Mutating a minibinder against a Methanosarcina HPP family protein

The starting design was a 67-residue minibinder that sat with its second and third helices against an HPP family protein from Methanosarcina. Nothing was measured in the lab: all structures and binding effects were computational predictions.

Target: MNVSEIMSEGPVSIKEGEFVTHARQLMRDHFLRGLIVVDEGNRLVGMLNDQDIMNVTSTRSNVTVSGYARQSPTITPDMDVVKAAKLMVQSKQNRVPVVKSTTDRTVMGILSDVDILRNADLPRNVSKTIEAIMTKKS

Starting binder: MSVEEEFREAERVLDDDDAPSREWFEAYEVLQRIYRELRKRGMDEEAERVEGPQRARVQRRLRRFLQ

The predicted pose of the binder on its target:
């Protein structure tokens, strides 16, 4: 099983020139503690976390995210899921960006520790069946 | 069952290392719904008290997967 089989494609991201206030809104609207920061070409700049921007007040609405993006471990779509899981545990990362390759950091998706557990603790067919049943309107 | 009772039941399942994956994930989703509701209400400190332990629980279960 590789990362591309279980990763989330099209992750919520923000461009490095966008405002911190927009980043906070995205994190709130999507229930995220962290946000992928990209350049104009969708290449990974870093990860933004809510703790790093909590001191930025609404009166500073013109502050951009570029100064707050931090380096993050990355993985690739063809990486083995067990290797990705070990990386996430060792680095204490709940979510890691998936980039095209070590030399092309175009963002392809995002993988979470929950995504690994959901797909690795259950037989592949059973896991997808359970997800389909559990996906219902509330 | 009250929200508090739902919360405590879910925590007991999540802290059970022997919980089957289906029951564990059902409990995980209960806490995620509570977390989202607290965030919608602007109760960010209460929401963090739910989410913080969740991150640790997921990492703990992932470590057991890797053994």

The binder's third helix laid Leu62 and Leu66 on a largely hydrophobic target patch around Ala85 and Val89, while its Asp44 and Glu48 formed salt bridges with target Arg28 and Arg33, respectively. The second helix ran from target Leu117 and Arg118 past Val114 to Phe31. Each new design was made from the best design so far and compared with it, and only improvements were carried forward.

Phe25→Leu, in the second helix, gave a better predicted binder and was kept. Phenylalanine had rested on target Leu117 and Arg118. Leucine touched only Arg118, and binder Trp24 now met Leu117, so the smaller side chain may have let its neighbor settle against the target.

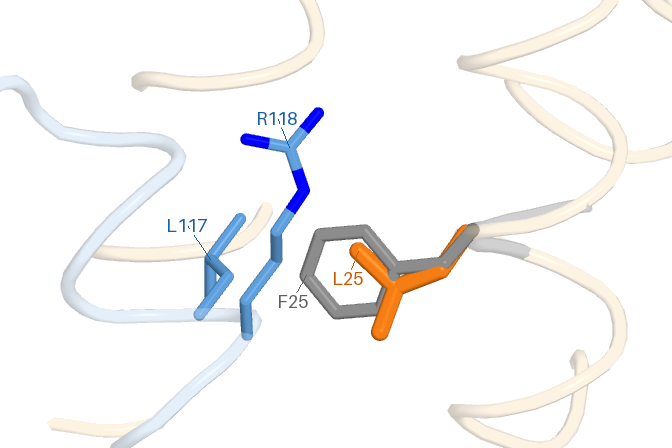
Phe25→Leu near target Leu117 and Arg118, with the old binder overlaid on the new pose, the old side chain gray, the new one orange and target residues blue. These views use one predicted model apiece and draw its polar contacts as dashes; only those that persist from model to model count as bonds in the text.

Arg36→Lys, farther along that helix, left predicted binding about the same and was not kept. Both side chains lay against target Phe31, presumably because either has a long carbon stem to offer the ring. Binder Phe65 also reached target Leu122, without evident benefit.

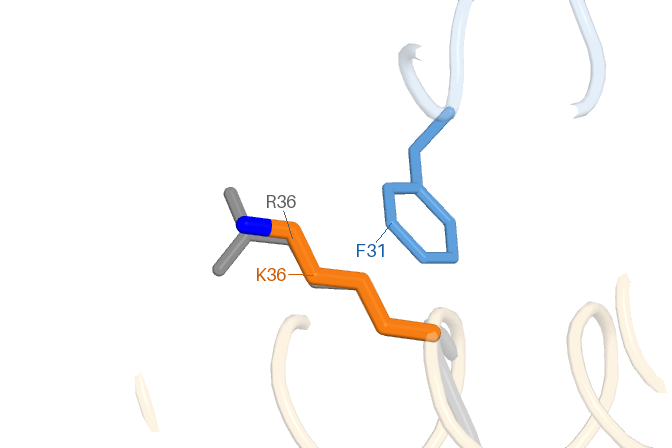
Arg36→Lys beside target Phe31.

Arg22→Lys with Leu25→Ile made the design less likely to bind, by the model. Neither residue at 22 had a steady target partner. Ile25 touched target Leu117 as well as Arg118, but binder Leu62 lost contact with target Asp113. Isoleucine branches near the backbone and may have suited the second helix less well, though it was not tested alone.

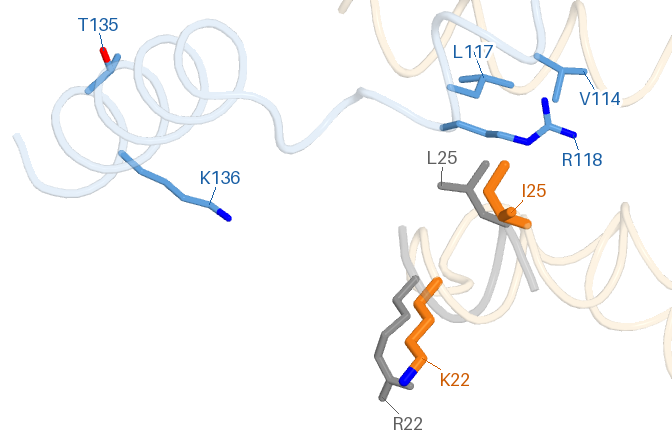
Leu25→Ile and Arg22→Lys, with target Val114, Leu117 and Arg118.

Glu29→Asp with Gln54→Ala was expected to help, and both were carried forward. The shorter acid at 29 preserved the salt bridge to target Arg118, while position 54, in the third helix, had no lasting target contact before or after. Binder Phe65 gained packing against target Leu122 and Arg124. A less flexible salt bridge or alanine's preference for helices could have contributed, but the effects were not separated.

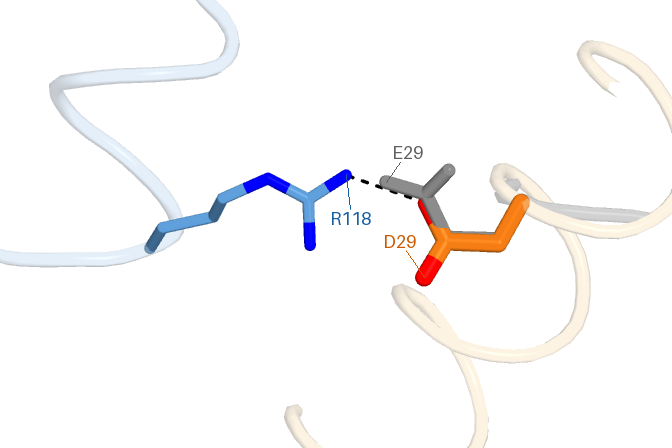
Glu29→Asp next to target Arg118.

Met43→Arg, in the loop between the binding helices, made no appreciable difference to predicted binding and was dropped. Neither residue engaged the target consistently, so the new charge had no partner there. Binder Phe65 let go of target Arg124, apparently at little cost.

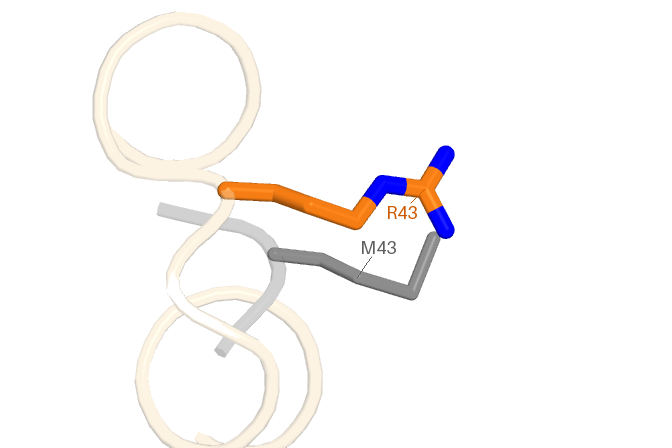
Met43→Arg, with no target residue near enough to draw.

With Arg36→Val and Gln59→Val, predicted binding was far weaker. Val36 still leaned on target Phe31. In the third helix, however, Gln59 had hydrogen-bonded to target Asp113 and the backbone of Gln93, whereas valine only grazed Asp113. Binder Leu62 also lost its contact with Asp113. Valine's side chain cannot form hydrogen bonds, making position 59 the likelier cause.

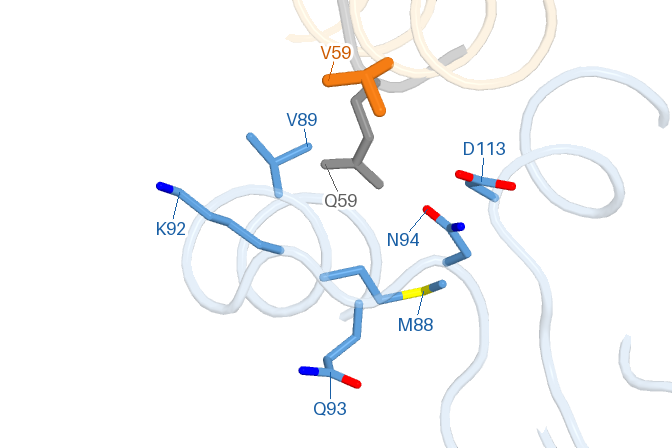
Gln59→Val among target Lys92, Gln93, Asn94 and Asp113.

Asp29→Tyr plus Phe65→Met was about as likely to bind, by the model, and the best design so far stood. Tyrosine replaced the salt bridge to target Arg118 with a hydrogen bond and touched target Met134. Near the binder's C-terminus, methionine met target Ala120 instead of Leu117, Leu122 and Arg124. Binder Ser21 also gained a hydrogen bond to target Asp121, so gains and losses may have balanced.

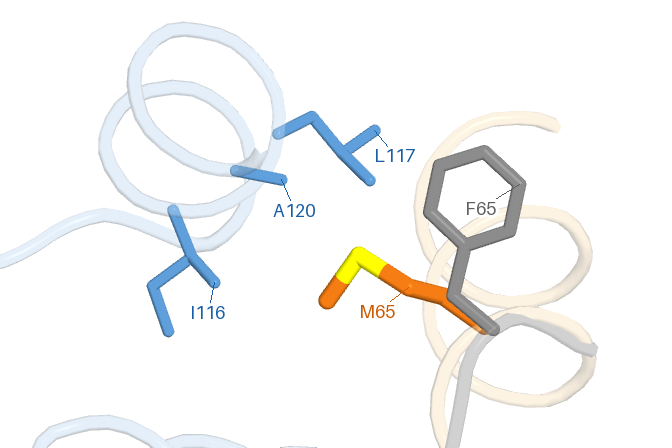
Phe65→Met near target Ile116, Leu117 and Ala120, with the old binder overlaid on the new pose.

Asp29→Trp with Tyr35→Leu produced a much poorer predicted binder. Tryptophan gave up the salt bridge and merely brushed target Arg118, and leucine lost the contact Tyr35 had made with target Phe31. The binder shifted: its Arg39 left target Arg28 and Phe31 and approached the like-charged Arg33. A new salt bridge from binder Glu51 to Arg33 apparently could not offset this disruption along the second helix.

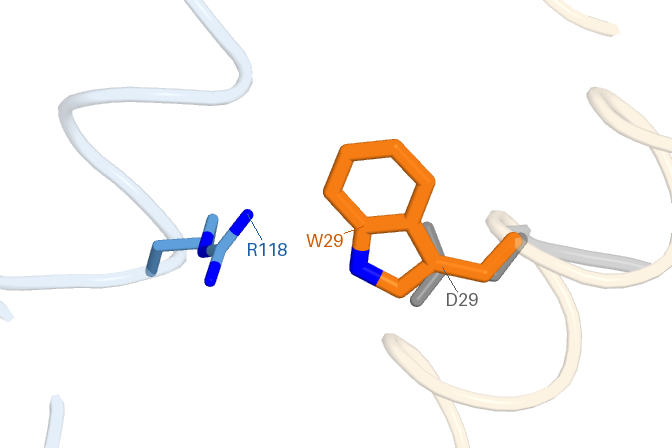
Asp29→Trp beside target Arg118, with the old binder overlaid on the new pose.

Tyr35→Asp and Gln59→Trp together were expected to hurt badly. Asp35 traded packing on target Phe31 for a salt bridge with Arg33. Trp59 lay against target Lys92 and Gln93 and still hydrogen-bonded to Asp113, but the bond to the Gln93 backbone was gone. Binder Arg39 again moved from Phe31 toward Arg33. Losing the backbone bond or the Phe31 packing could explain the result.

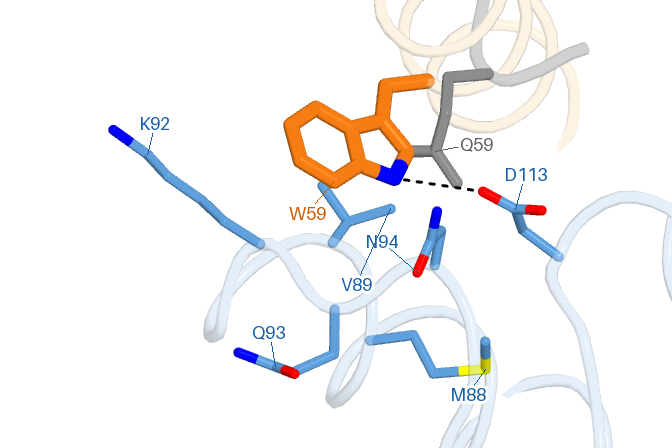
Gln59→Trp among target Lys92, Gln93, Asn94 and Asp113.

Glu48→Gln with Leu62→Ile, both in the third helix, weakened predicted binding. The salt bridge from 48 to target Arg33 became a hydrogen bond. Isoleucine held on to target Val89, Asp113 and Leu117 but missed Ala85 and Ile116, which leucine had reached. Reduced charge attraction and a less complete fit were both plausible costs.

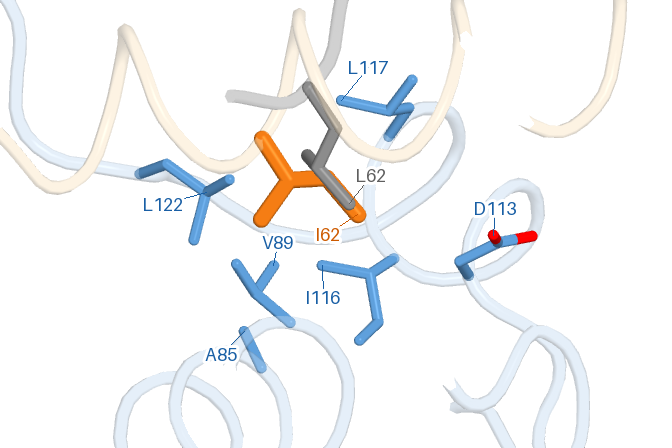
Leu62→Ile with target Ala85, Val89, Asp113, Ile116 and Leu117.

Phe65→Leu gave a comparable predicted binder and was not adopted. Leucine touched target Ile130 in place of Leu117, Leu122 and Arg124. As with methionine earlier, this suggested that the end of the third helix could find alternative hydrophobic partners.

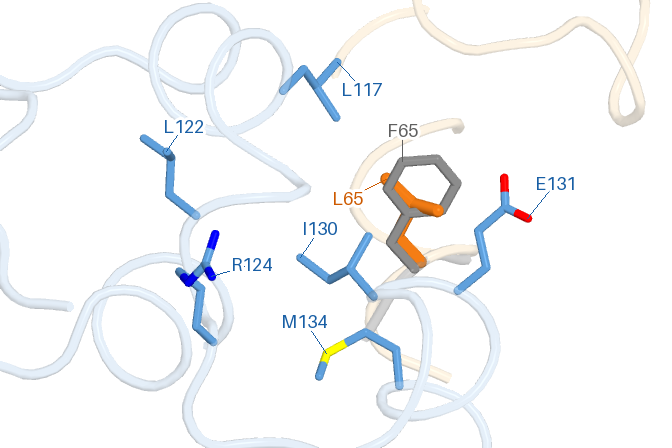
Phe65→Leu with target Leu117, Leu122, Arg124 and Ile130.

By the model, a design carrying Asp29→Trp and Glu48→Leu was less likely to bind. Trp29 found no stable contact, and Leu48 lay against target Arg33 with no charge to offer it. The salt bridges these positions had made to target Arg118 and Arg33 were gone, and either loss could have mattered.

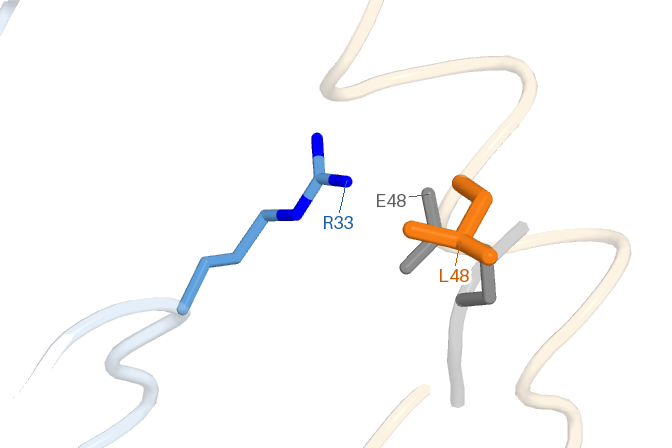
Glu48→Leu beside target Arg33.

Tyr28→Leu with Arg55→Glu strengthened predicted binding and became the best design so far. Leucine covered target Val114, as tyrosine had. Midway along the third helix, Arg55 had put a positive charge beside target Arg33. Glutamate retained the packing on target Arg33 and Asn94 while forming salt bridges with Arg33 and Arg95. Binder Tyr35 also reached Arg33, and binder Glu48 hydrogen-bonded to target Gln51. Turning repulsion into attraction was the likely benefit, although Leu28 may have shared in it.

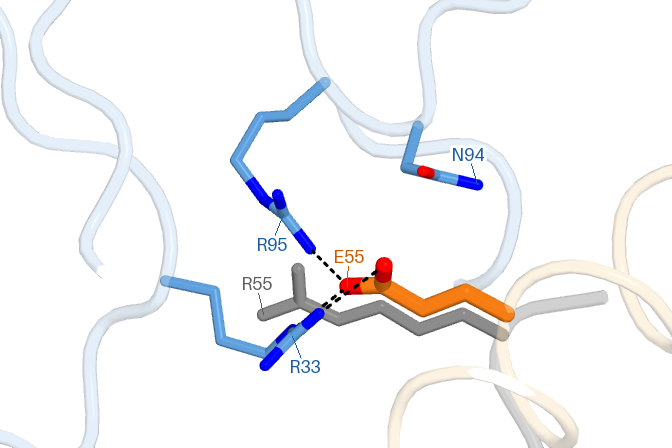
Arg55→Glu with target Arg33, Asn94 and Arg95.

Glu55→Leu on its own was expected to hurt. Leucine still rested on target Arg33 and Asn94, but the salt bridges disappeared, the pose shifted, and the contacts just gained by binder Tyr35 and Glu48 were lost. This single mutation supported the idea that the site wanted negative charge as well as packing.

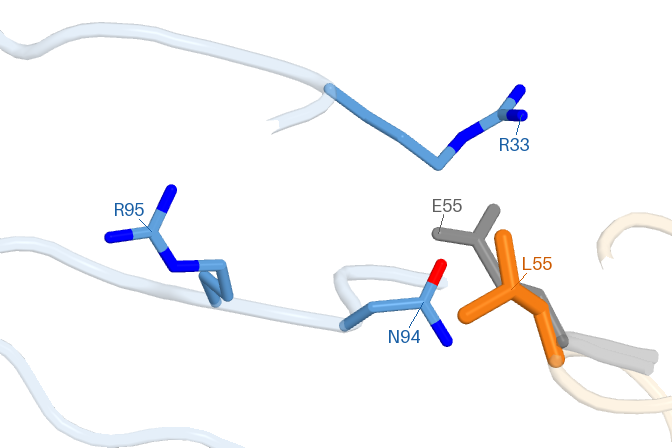
Glu55→Leu with target Arg33, Asn94 and Arg95.

Pro20→Phe with Glu55→Tyr left the design far less likely to bind, by the model. Loop position 20 had no regular target contact in either form. Tyr55, like leucine, touched target Arg33 and Asn94 without the salt bridges, and binder Glu48 lost its bond to target Gln51. The contacts did not explain why this setback was larger.

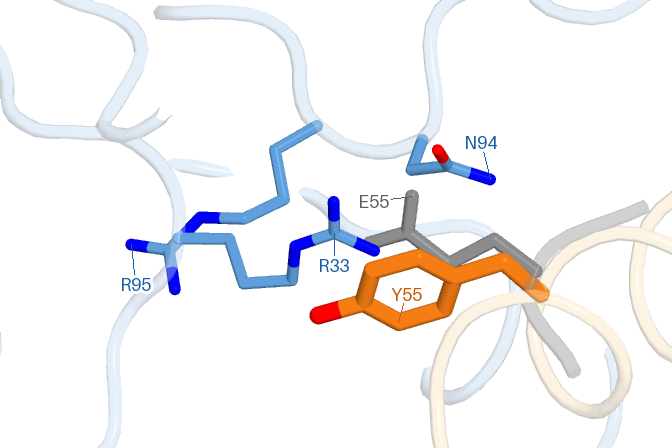
Glu55→Tyr with target Arg33, Asn94 and Arg95.

Combining Leu25→Gln and Leu62→Phe made predicted binding much weaker. Gln25 stayed against target Arg118, and Phe62 touched the same target residues as leucine, but binder Gln59 lost its hydrogen bond to the target Gln93 backbone. The bulkier ring may have displaced Gln59, one helical turn away, though a cost from the polar residue at 25 could not be excluded.

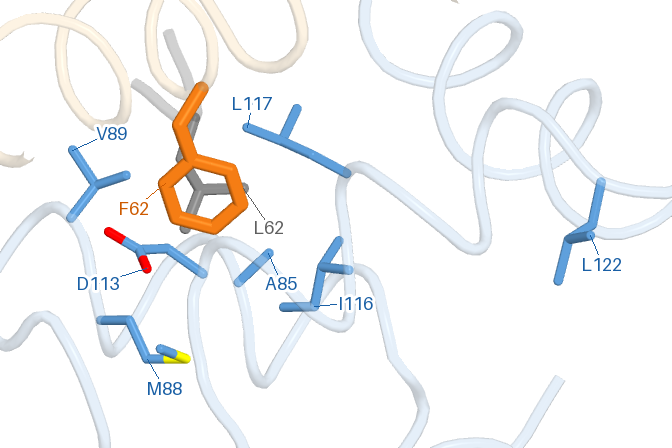
Leu62→Phe with target Ala85, Val89, Asp113, Ile116 and Leu117.

Ser21→Asn, at the start of the second helix, was expected neither to help nor to hurt and was left out. Serine had no steady partner, whereas asparagine hydrogen-bonded to the backbone of target Leu117 and touched Asp121. Such bonds at the rim of an interface may do little more than replace bonds to water.

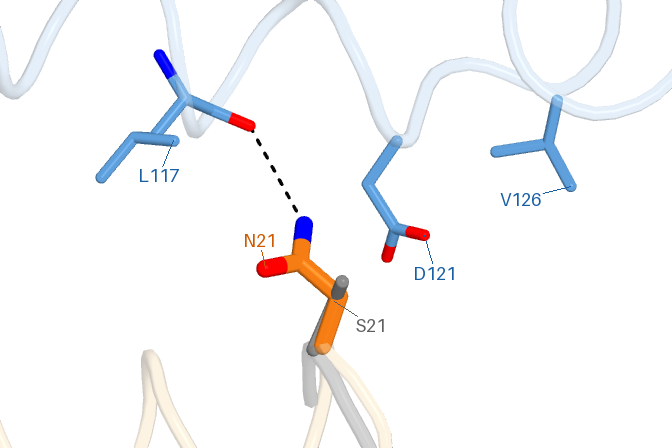
Ser21→Asn near target Leu117, Asp121 and Val126.

The best design overall carried Phe25→Leu, Tyr28→Leu, Glu29→Asp, Gln54→Ala and Arg55→Glu. It was a far better predicted binder than the starting design, with a confidently modelled interface.

Final binder: MSVEEEFREAERVLDDDDAPSREWLEALDVLQRIYRELRKRGMDEEAERVEGPAEARVQRRLRRFLQ

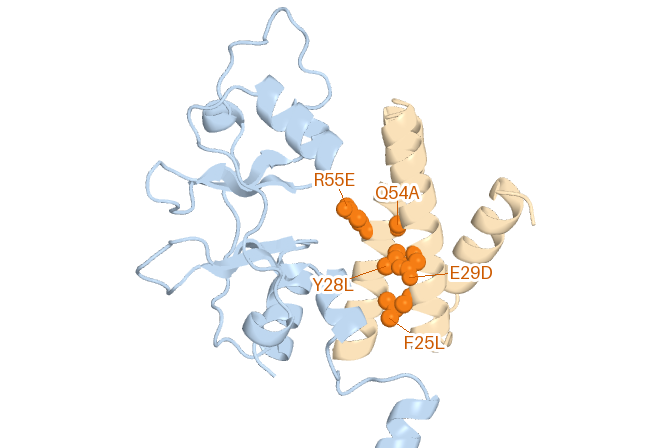
The final complex, with the target pale blue, the binder pale orange and side chains that differ from the start as orange spheres.

For this target, the predictions favored acids facing its arginines: binder Glu55 at Arg33 and Arg95, Glu48 at Arg33, and Asp29 at Arg118. The evidence was most direct at 55. At 29, a hydrogen-bonding tyrosine was tolerated in one pairing. They also favored Gln59, bonded to target Asp113 and the Gln93 backbone, next to Leu62 on the hydrophobic patch. Every design that lost that backbone bond fared far worse, although 59 and 62 were only changed alongside other positions.

On the binder's second helix, the predictions preferred leucine to phenylalanine at 25, accepted leucine at 28, and disfavored both designs that replaced Tyr35. Binder position 65 tolerated other hydrophobic side chains, and the single mutations at 21, 36 and 43 changed little. The choices to avoid, judged mostly from paired mutations, were a positive or uncharged residue at 55, an uncharged one at 48, tryptophan at 29, valine or tryptophan at 59, and isoleucine or phenylalanine at 62.